# Side-chain swaps in a minibinder against an Ignisphaera ribbon-helix-helix protein

The target is a ribbon-helix-helix domain-containing protein from Ignisphaera.

Target sequence: MTKKRFGISVEQRLYSKLDEVTKKLGVDRSTVVEEALRNYLNDLSHLAENHTCCGLIVVENPDAVEMERILAVHKDVIMSYSHHHIGGRCICTIMVWGSAETLASFYSKVSKIRGLNKRFIPLHSD

Starting binder sequence: GLESFIIRLFYEIYKLFKSKKFSLEKLKEIVERLEEDLDRKVRPEVKVYKEDDNRAVYEVEFEDENGNYSHIRIRPFRFRKKR

Computed backbone of the complex, before any changes:
């Protein structure tokens, strides 16, 4: 029942979208943020319950120099790297395989690369 | 379309890794099957070459009729493929 308070700084564009959603849906900001956090952490919980995981990391229009650097350093978890040029957009996908801890660390580094629509998709499904 | 081909290909590759049966022959079988299922609207090419230490690297390239393009590079871990 006890809730913790914390503050965050977000990009202006993201804040504007948050503000728009809260007004249209009639919910407060903390509710939207909490649900987004819950969903994001649930996707990652697959990494906590499995010693070996396989997943797909997707990034739209990533910074090519930063992406190349990360890929070169982490070859031991990368089974496949691909890029797709669709309608003038570059979509990069990375199929990863390794321990849950290693993949979580790797995804954290990828999430810091400049790019859009970053997502981890676990391939282990039932 | 191209997106359907890509998604299905990744899933089939994942299954081969999970079963430790990845090989050029199996990859070509998958690619050919998917090409037929999509009425050959995607013309894929599969290549293999050796890297250092006899490690194989597999590439699949394809382009659809709208000029959309994909290049997939697969570098399997050092599994034993024959026993």
């Amino acid at each position: 029942m006890t809730k913790k308070r914390f503050g965050i700084s977000v990009e202006q564009r993201l804040y504007s979208k948050l503000d728009e959603v809260t007004k249209k849906l009639g919910v407060d900001r903390s509710t939207v943020v909490e649900e987004a956090l819950r969903n994001y952490l649930n996707d990652l919980s697959h990494l906590a319950e499995n010693h070996t995981c396989c997943g797909l990391i997707v990034v739209e229009n990533p910074d090519a120099v930063e992406m190349e650097r990360i890929l070169a350093v982490h070859k031991d978890v990368i089974m496949s790297y691909s890029h797709h040029h669709i309608g003038g957009r570059c979509i990069c996908t990375i199929m990863v395989w390794g321990s849950a801890e290693t993949l979580a660390s790797f995804y954290s580094k990828v999430s810091k690369i400049r790019g859009l629509n970053k997502r981890f998709i676990p391939l282990h499904s039932d | 379309g191209l997106e359907s081909f890509i998604i299905r290909l990744f899933y089939e590759i994942y299954k081969l890794f999970k079963s430790k049966k990845f090989s050029l022959e199996k990859l070509k079988e998958i690619v050919e099957r998917l090409e037929e299922d999509l009425d050959r609207k995607v013309r894929p090419e599969v290549k293999v070459y050796k890297e250092d230490d006899n490690r194989a690297v597999y590439e699949v390239e394809f382009e659809d009729e709208n000029g959309n393009y994909s290049h997939i590079r697969i570098r399997p871990f050092r599994f034993r493929k024959k026993r």

All structures here are computed, and every gain, loss or preservation of binding is a prediction rather than a measurement.

## Arg73 to Gln

The first mutant swaps Arg73, on the binder's third strand, for Gln. The arginine forms backbone hydrogen bonds with the target's Ser80 and Tyr81. In the Gln73 variant, predicted binding is about as strong as in the starting design, which stays as the current lead. Both bonds persist, probably because the binder's main chain makes them.

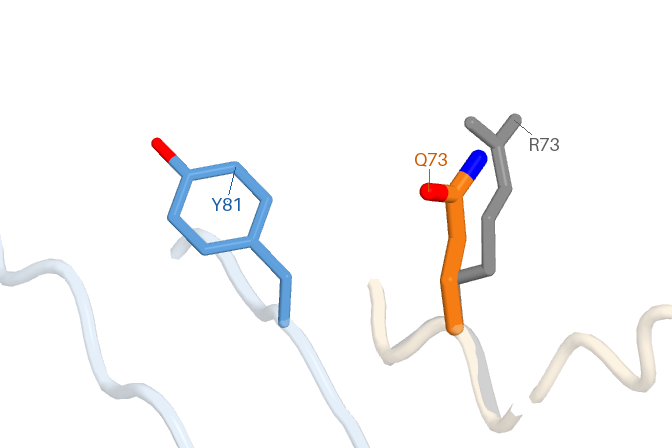
Arg73 to Gln beside the target's Tyr81, with the old side chain gray, the new one orange and target residues blue. The close-ups each come from a single predicted structure, whose polar contacts are dashed; the discussion ignores those that don't recur across predictions.

## Arg75 to Leu

Farther along that strand, Arg75, which pairs backbone to backbone with the target's Met79, becomes Leu. Modelled binding is preserved, and the lead is unchanged. Leucine keeps the pairing and adds no contact, suggesting that the positive charge contributes little.

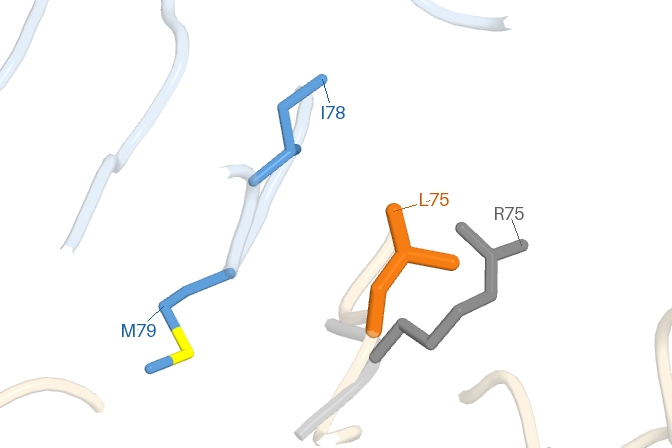
Arg75 to Leu, with the target's Ile78 and Met79.

## Phe10 to Met and Ser70 to Arg

Phe10, in the binder's first helix, rests against the target's Leu56 and Met95, while Ser70, on the third strand, touches and hydrogen-bonds to the target's His84. They become Met and Arg. The binder's predicted grip is greatly loosened, and the mutant is set aside. It has no reliable placement on the target. Arginine may crowd a site suited to serine, but the two swaps cannot be separated.

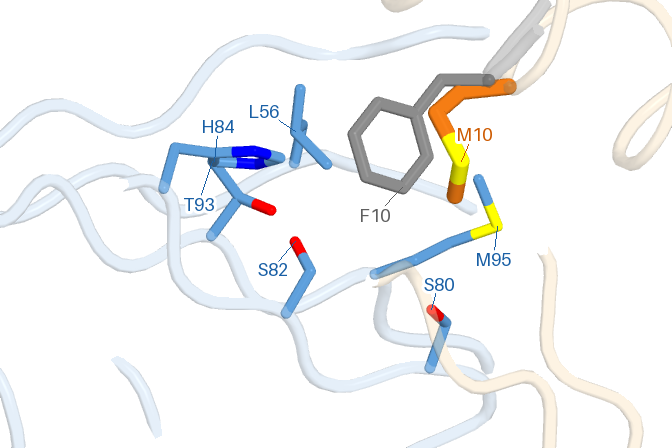
Phe10 to Met, overlaid on the earlier design's pose, near the target's Leu56, His84 and Met95.

## Ile13 to Lys and Arg75 to Gln

Ile13, in the first helix, lies against the target's Met95 and becomes Lys, while Arg75, the backbone partner of the target's Met79, becomes Gln. The pair is a predicted downgrade and is not kept. The complex has no dependable geometry. Since position 75 tolerates leucine, a charge placed against nonpolar Met95 is the likelier cause, though this is not tested alone.

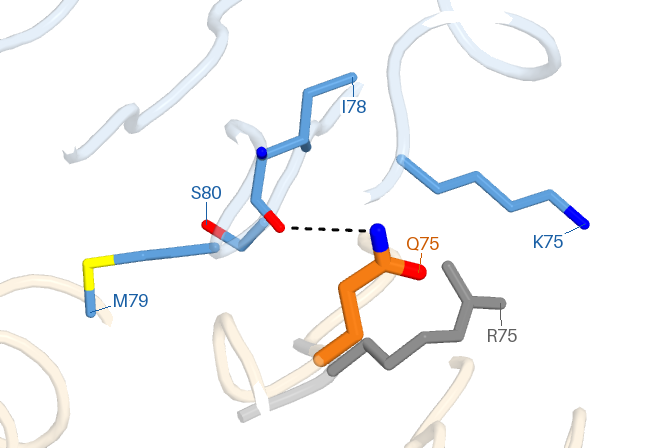
Arg75 to Gln, with the target's Lys75, Ile78, Met79 and Ser80.

## Arg75 to Phe

Arg75, with only its backbone link to the target's Met79, now becomes Phe. This mutant is expected to bind better and becomes the current lead. The link survives, and the ring lies across the target's Ile78, Met79 and Ser80, presumably covering surface that leucine cannot. The binder's Arg73 also settles against the target's Tyr81 and now forms a salt bridge with the target's Glu68, although the binder's Phe77 loses several contacts.

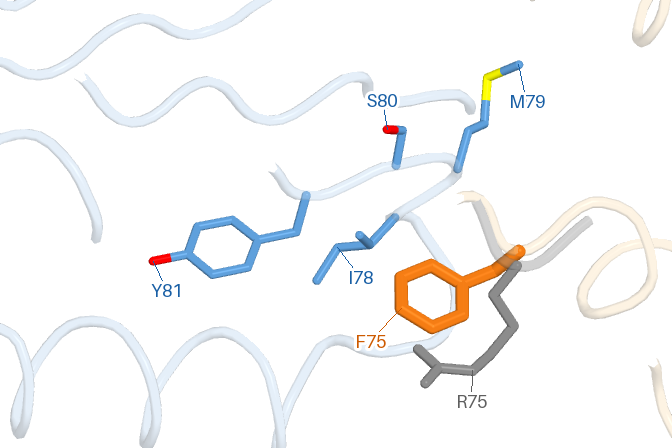
Arg75 to Phe, with the target's Ile78, Met79, Ser80 and Tyr81.

## Arg73 to Tyr

Arg73, now engaging the target's Glu68 and Tyr81 through its side chain, is swapped for Tyr. Following this swap, the binder is predicted to bind about as strongly as before, so arginine stays. Tyrosine gives up the salt bridge but still lies against Tyr81, which the binder's Phe75 also reaches. Aromatic packing may compensate for the lost charge pair.

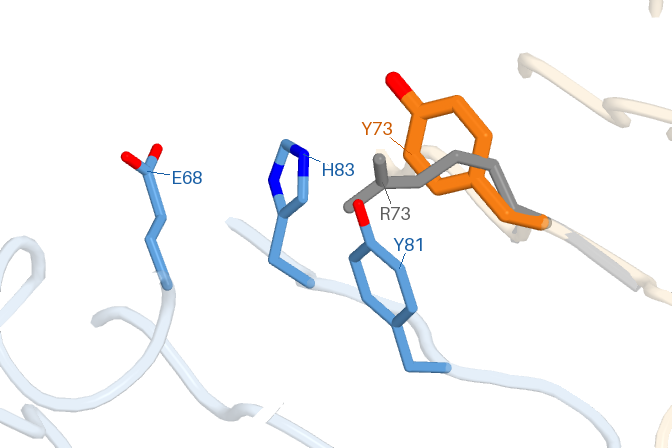
Arg73 to Tyr, with the target's Glu68, Tyr81 and His83.

## Tyr69 to Phe

Tyr69, on the third strand, touches the target's His85 and pairs with its backbone. In the Phe69 variant, computed binding matches that of the current lead, which is retained. The side-chain contact goes and the backbone bond remains, so the hydroxyl appears dispensable.

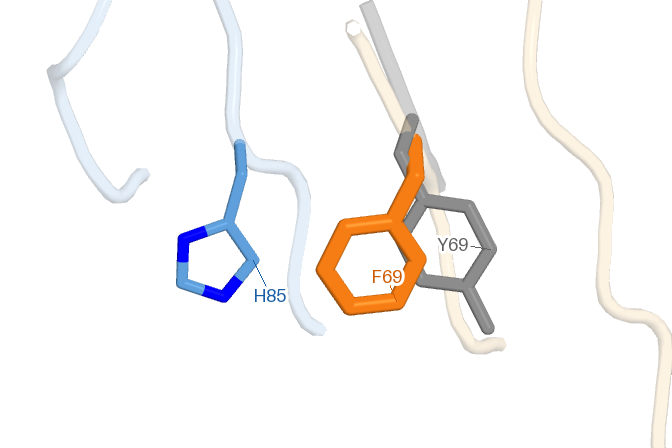
Tyr69 to Phe, beside the target's His85.

## Phe10 to Met and Ser70 to Pro

Phe10, over the target's Leu56 and Met95, again becomes Met, while Ser70, bonded to the target's His84, becomes Pro. Predicted binding is sharply diminished, and neither swap is kept. No trustworthy arrangement emerges. Proline lacks an amide hydrogen and tends to distort strands, but both Ser70 mutants also carry Met10, which could itself be responsible.

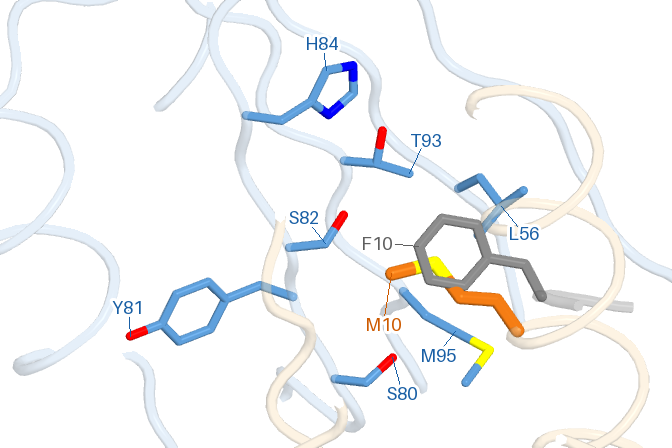
Phe10 to Met, among the target's Leu56, Ser82, His84, Thr93 and Met95.

## Ile72 to Thr and Arg78 to Met

Ile72, on the third strand, contacts the target's Ser82 and His84. Arg78, in the binder's third helix, sits against the like-charged Lys75 of the target. They become Thr and Met. The modelled grip is thereby tightened, and this mutant becomes the current lead.

Thr72 hydrogen-bonds to Ser82, and Met78 spreads over the target's Asp76, Val77, Ile78 and Met79. The target's Lys75 now forms a salt bridge with the binder's Glu51. A better polar match, relief of repulsion and added packing could all contribute, and neither swap can claim the gain alone.

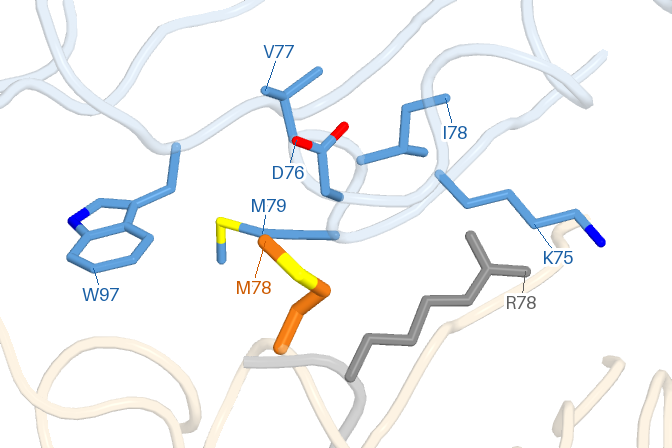
Arg78 to Met, with the target's Lys75, Asp76, Val77, Ile78, Met79 and Trp97.

## Phe17 to Lys and Phe79 to Leu

Phe17, in the first helix, touches the target's Cys54, Met79 and Trp97, and Phe79, in the third helix, also meets the target's Met79. Swapping them for Lys and Leu is a large predicted downgrade, so the lead stands. Lys17 retains Met79 and Trp97 but loses Cys54, Leu79 makes no lasting contact, and the binder's Lys81 and Arg83 leave Trp97. This nonpolar patch probably suffers from losing two rings and receiving a charge.

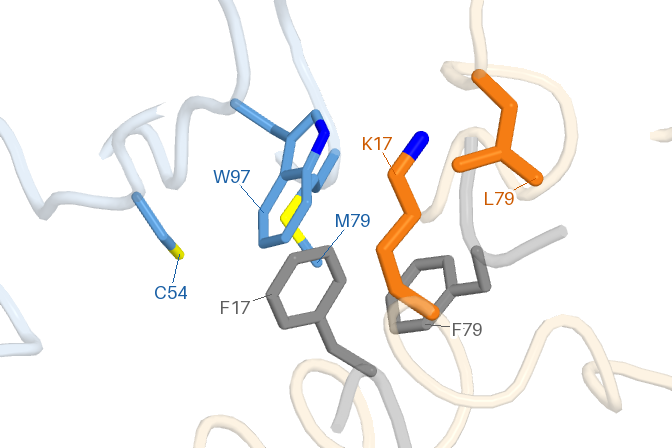
Phe17 to Lys and Phe79 to Leu, with the target's Cys54, Met79 and Trp97.

## Arg73 to Met

Arg73, bridging to the target's Glu68 and lying on its Tyr81, becomes Met. The variant is predicted to bind far worse and is dropped. Only the backbone bond to Tyr81 remains at this position, and the binder's Phe10, Phe17 and Met78 also shed contacts. Unlike tyrosine, methionine forfeits both side-chain interactions, which may explain the difference. Glutamine was tolerated in a design that had neither to lose.

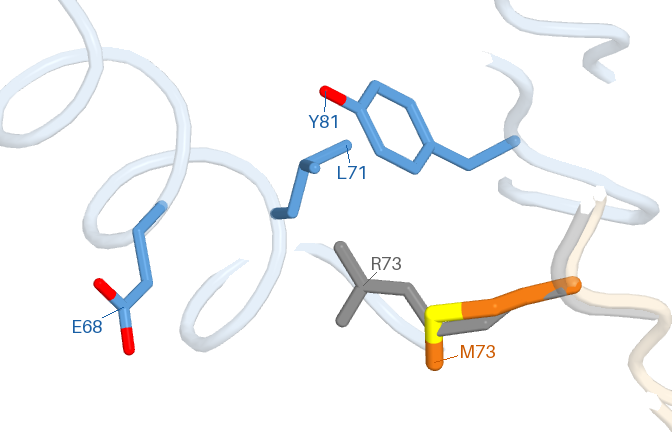
Arg73 to Met, with the target's Glu68, Leu71 and Tyr81.

## Phe10 to Leu and Tyr14 to Phe

In the first helix, Phe10 now touches the target's Leu56, Met95 and Leu123, while Tyr14 touches the target's Cys54 and Leu123 and hydrogen-bonds to the backbone of its His124. Following swaps to Leu and Phe, respectively, computed binding is about as strong as before, and the lead is unchanged. Leu10 keeps only Met95. Phe14 loses the hydrogen bond but contacts Cys54, Met95, Leu123 and His124, so the losses and gains may cancel.

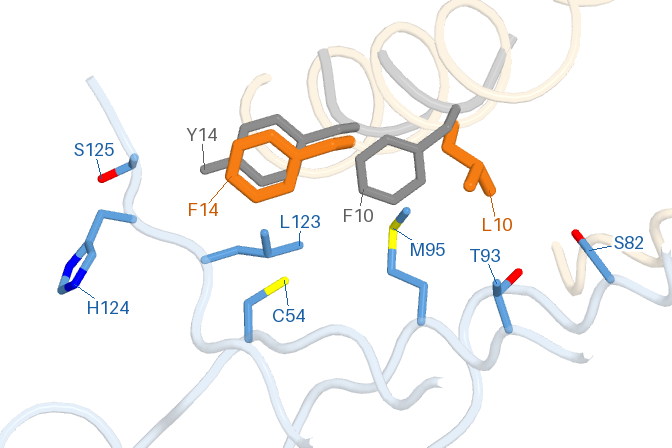
Tyr14 to Phe and Phe10 to Leu, with the target's Cys54, Met95, Leu123 and His124.

## Phe10 to Tyr and Ile74 to Arg

Phe10, against the target's Leu56, Met95 and Leu123, becomes Tyr, and Ile74, a third-strand residue that only grazes the target's Met79 and Ser80, becomes Arg. In this variant, predicted binding is much weaker than in the current lead, and both swaps are discarded. Its position on the target is uncertain. Burying either a hydroxyl or a charge in nonpolar surroundings could account for the loss.

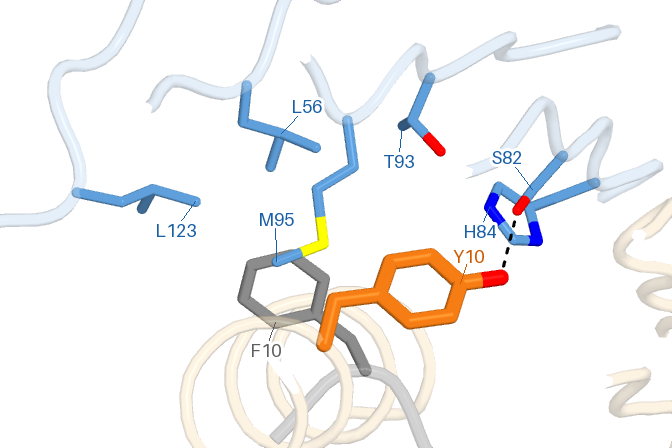
Phe10 to Tyr, among the target's Leu56, Thr93, Met95 and Leu123.

## Phe79 to Leu

The binder's Phe79, resting on the target's Met79, is swapped for Leu on its own. Modelled binding is diminished, so phenylalanine stays. Leucine again makes no steady contact, and the binder's Phe17 loses the target's Cys54 and Trp97, suggesting that the ring supports neighbouring packing. The loss is smaller than with Lys17 included, which implies that the lysine does harm of its own.

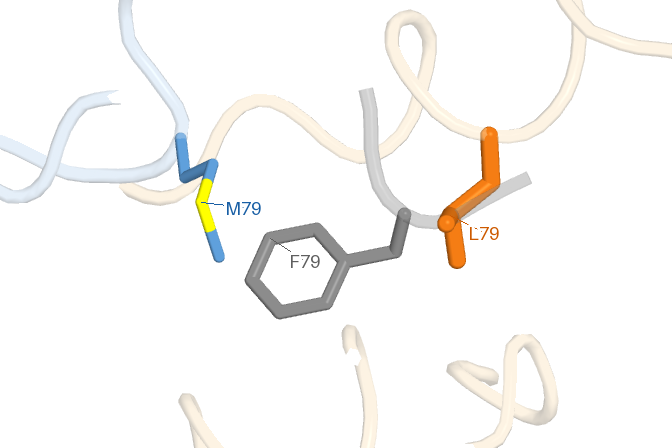
Phe79 to Leu, beside the target's Met79.

## Ile6 to Leu and Phe75 to Tyr

Ile6, in the first helix, touches the target's His84, and Phe75 covers the target's Ile78 and Ser80. They become Leu and Tyr. The binder's predicted grip is loosened, and the mutant is not carried forward. Leu6 still meets His84, while Tyr75 keeps Ile78 and the backbone bond to the target's Met79 but loses Ser80. The hydroxyl may shift the ring, although the altered branching at position 6 could also matter.

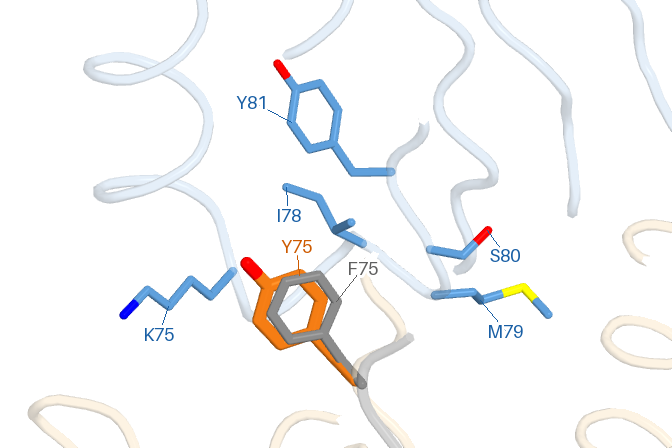
Phe75 to Tyr, with the target's Ile78, Met79, Ser80 and Tyr81.

## Phe10 to Leu and Tyr49 to Arg

Phe10, contacting the target's Leu56, Met95 and Leu123, becomes Leu, while Tyr49, on the binder's first strand and without steady target contact, becomes Arg. The pair is a predicted upgrade and becomes the current lead. Leu10 touches only Met95, and Arg49 makes no lasting contact. Elsewhere, the binder's Tyr14 gains Met95 and its Asp53 forms a salt bridge with the target's Lys75. Contacts at the swapped positions do not explain the gain, and Leu10 brought none when paired with Phe14.

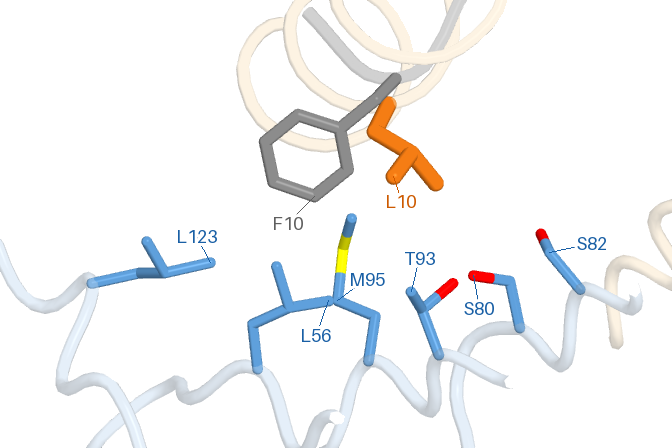
Phe10 to Leu, among the target's Leu56, Thr93, Met95 and Leu123.

## Arg73 to Glu

Arg73, still engaging the target's Glu68 and Tyr81, becomes Glu. This variant is expected to bind worse, and arginine is retained. The backbone stays paired, but the salt bridge and the packing on Tyr81 both disappear, as with methionine. A negative charge near Glu68 may also be unfavourable, though the contacts do not explain why methionine's loss is larger.

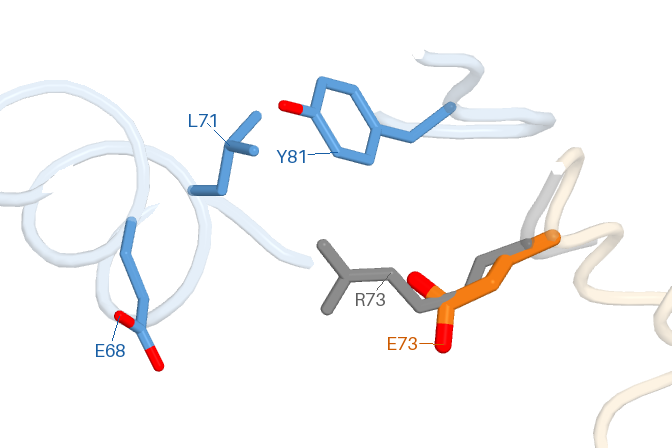
Arg73 to Glu, with the target's Glu68, Leu71 and Tyr81.

## Lys82 to Ile

Lys82, in the binder's terminal loop, only brushes the target's Trp97 and is swapped for Ile. Following the swap, the binder is predicted to bind more weakly, so lysine stays. Ile82 reaches the target's Met79 and Trp97, while the binder's Arg83 loses Trp97. The new contact may merely displace an existing one, but the cause is unclear.

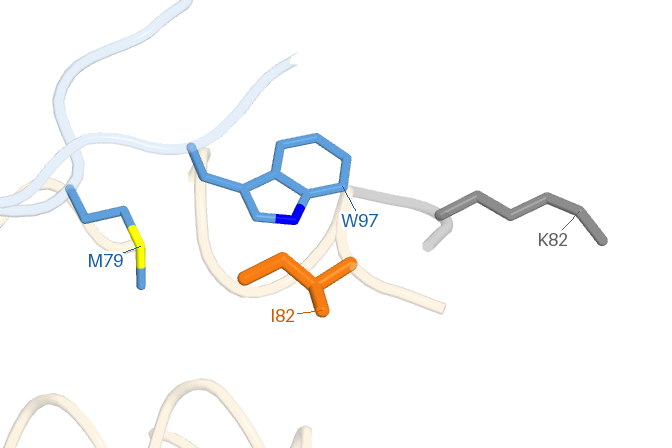
Lys82 to Ile, with the old binder overlaid on the new pose, near the target's Met79 and Trp97.

## Phe17 to Leu and Ile74 to Val

Phe17, against the target's Met79 and Trp97, becomes Leu, and Ile74, at the fringe of the target's Met79 and Ser80, becomes Val. In this variant, computed binding is weaker than in the current lead, which stands. Val74 remains marginal, Leu17 loses Trp97, and the binder's Ile13 leaves the target's Met95. The binder's Glu51 and Asp53 also lose their salt bridges to the target's Lys75, though its Asp52 gains one. The missing ring is a plausible cause, but it is not isolated.

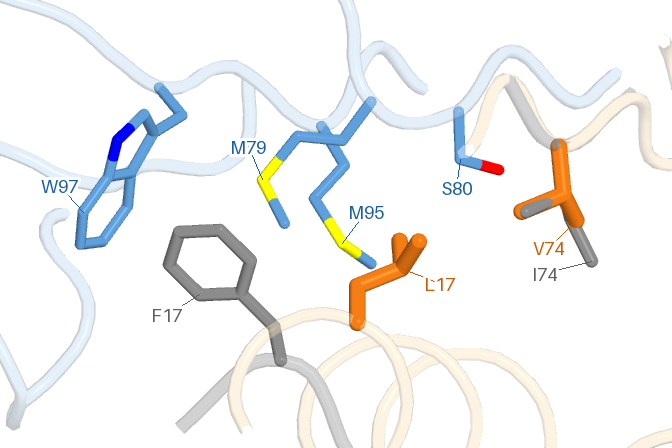
Phe17 to Leu and Ile74 to Val, with the target's Met79, Ser80, Met95 and Trp97.

## The resulting design

The best design overall carries Arg75 to Phe, Ile72 to Thr, Arg78 to Met, Phe10 to Leu and Tyr49 to Arg. It is predicted to bind far better than the starting design, with a confidently modelled interface.

Final binder sequence: GLESFIIRLLYEIYKLFKSKKFSLEKLKEIVERLEEDLDRKVRPEVKVRKEDDNRAVYEVEFEDENGNYSHTRIFPFMFRKKR

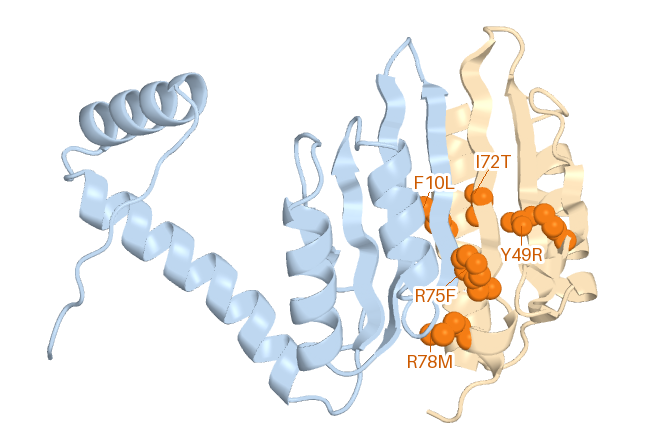
The whole final complex, with the target pale blue, the binder pale orange and side chains that differ from the start as orange spheres.

## What the target wants from a binder

The predictions favor a strand paired with the target's Met79, Tyr81, His83 and His85, through binder positions 75, 73, 71 and 69. Along it, they favor Phe at 75, the only gain traced to a single swap, and Arg or Tyr at 73 to cover the target's Tyr81, with Arg also reaching Glu68. Small polar residues at binder positions 70 and 72 appear to suit the target's His84 and Ser82.

They also favor nonpolar side chains over the target's Cys54, Met79, Met95, Trp97 and Leu123: Leu or Phe at binder position 10, Ile at 13, an aromatic ring at 14, and Phe at 17 and 79. Near the target's Lys75, the preferred designs have Met at binder position 78 and acidic residues at 51 and 53.

The single swaps predicted to weaken binding are Met or Glu at binder position 73, Leu at 79 and Ile at 82. Paired swaps give less certain warnings against charges at 13, 17 and 74, Met or Tyr at 10, Arg or Pro at 70, Leu at 6 or 17, Val at 74 and Tyr at 75.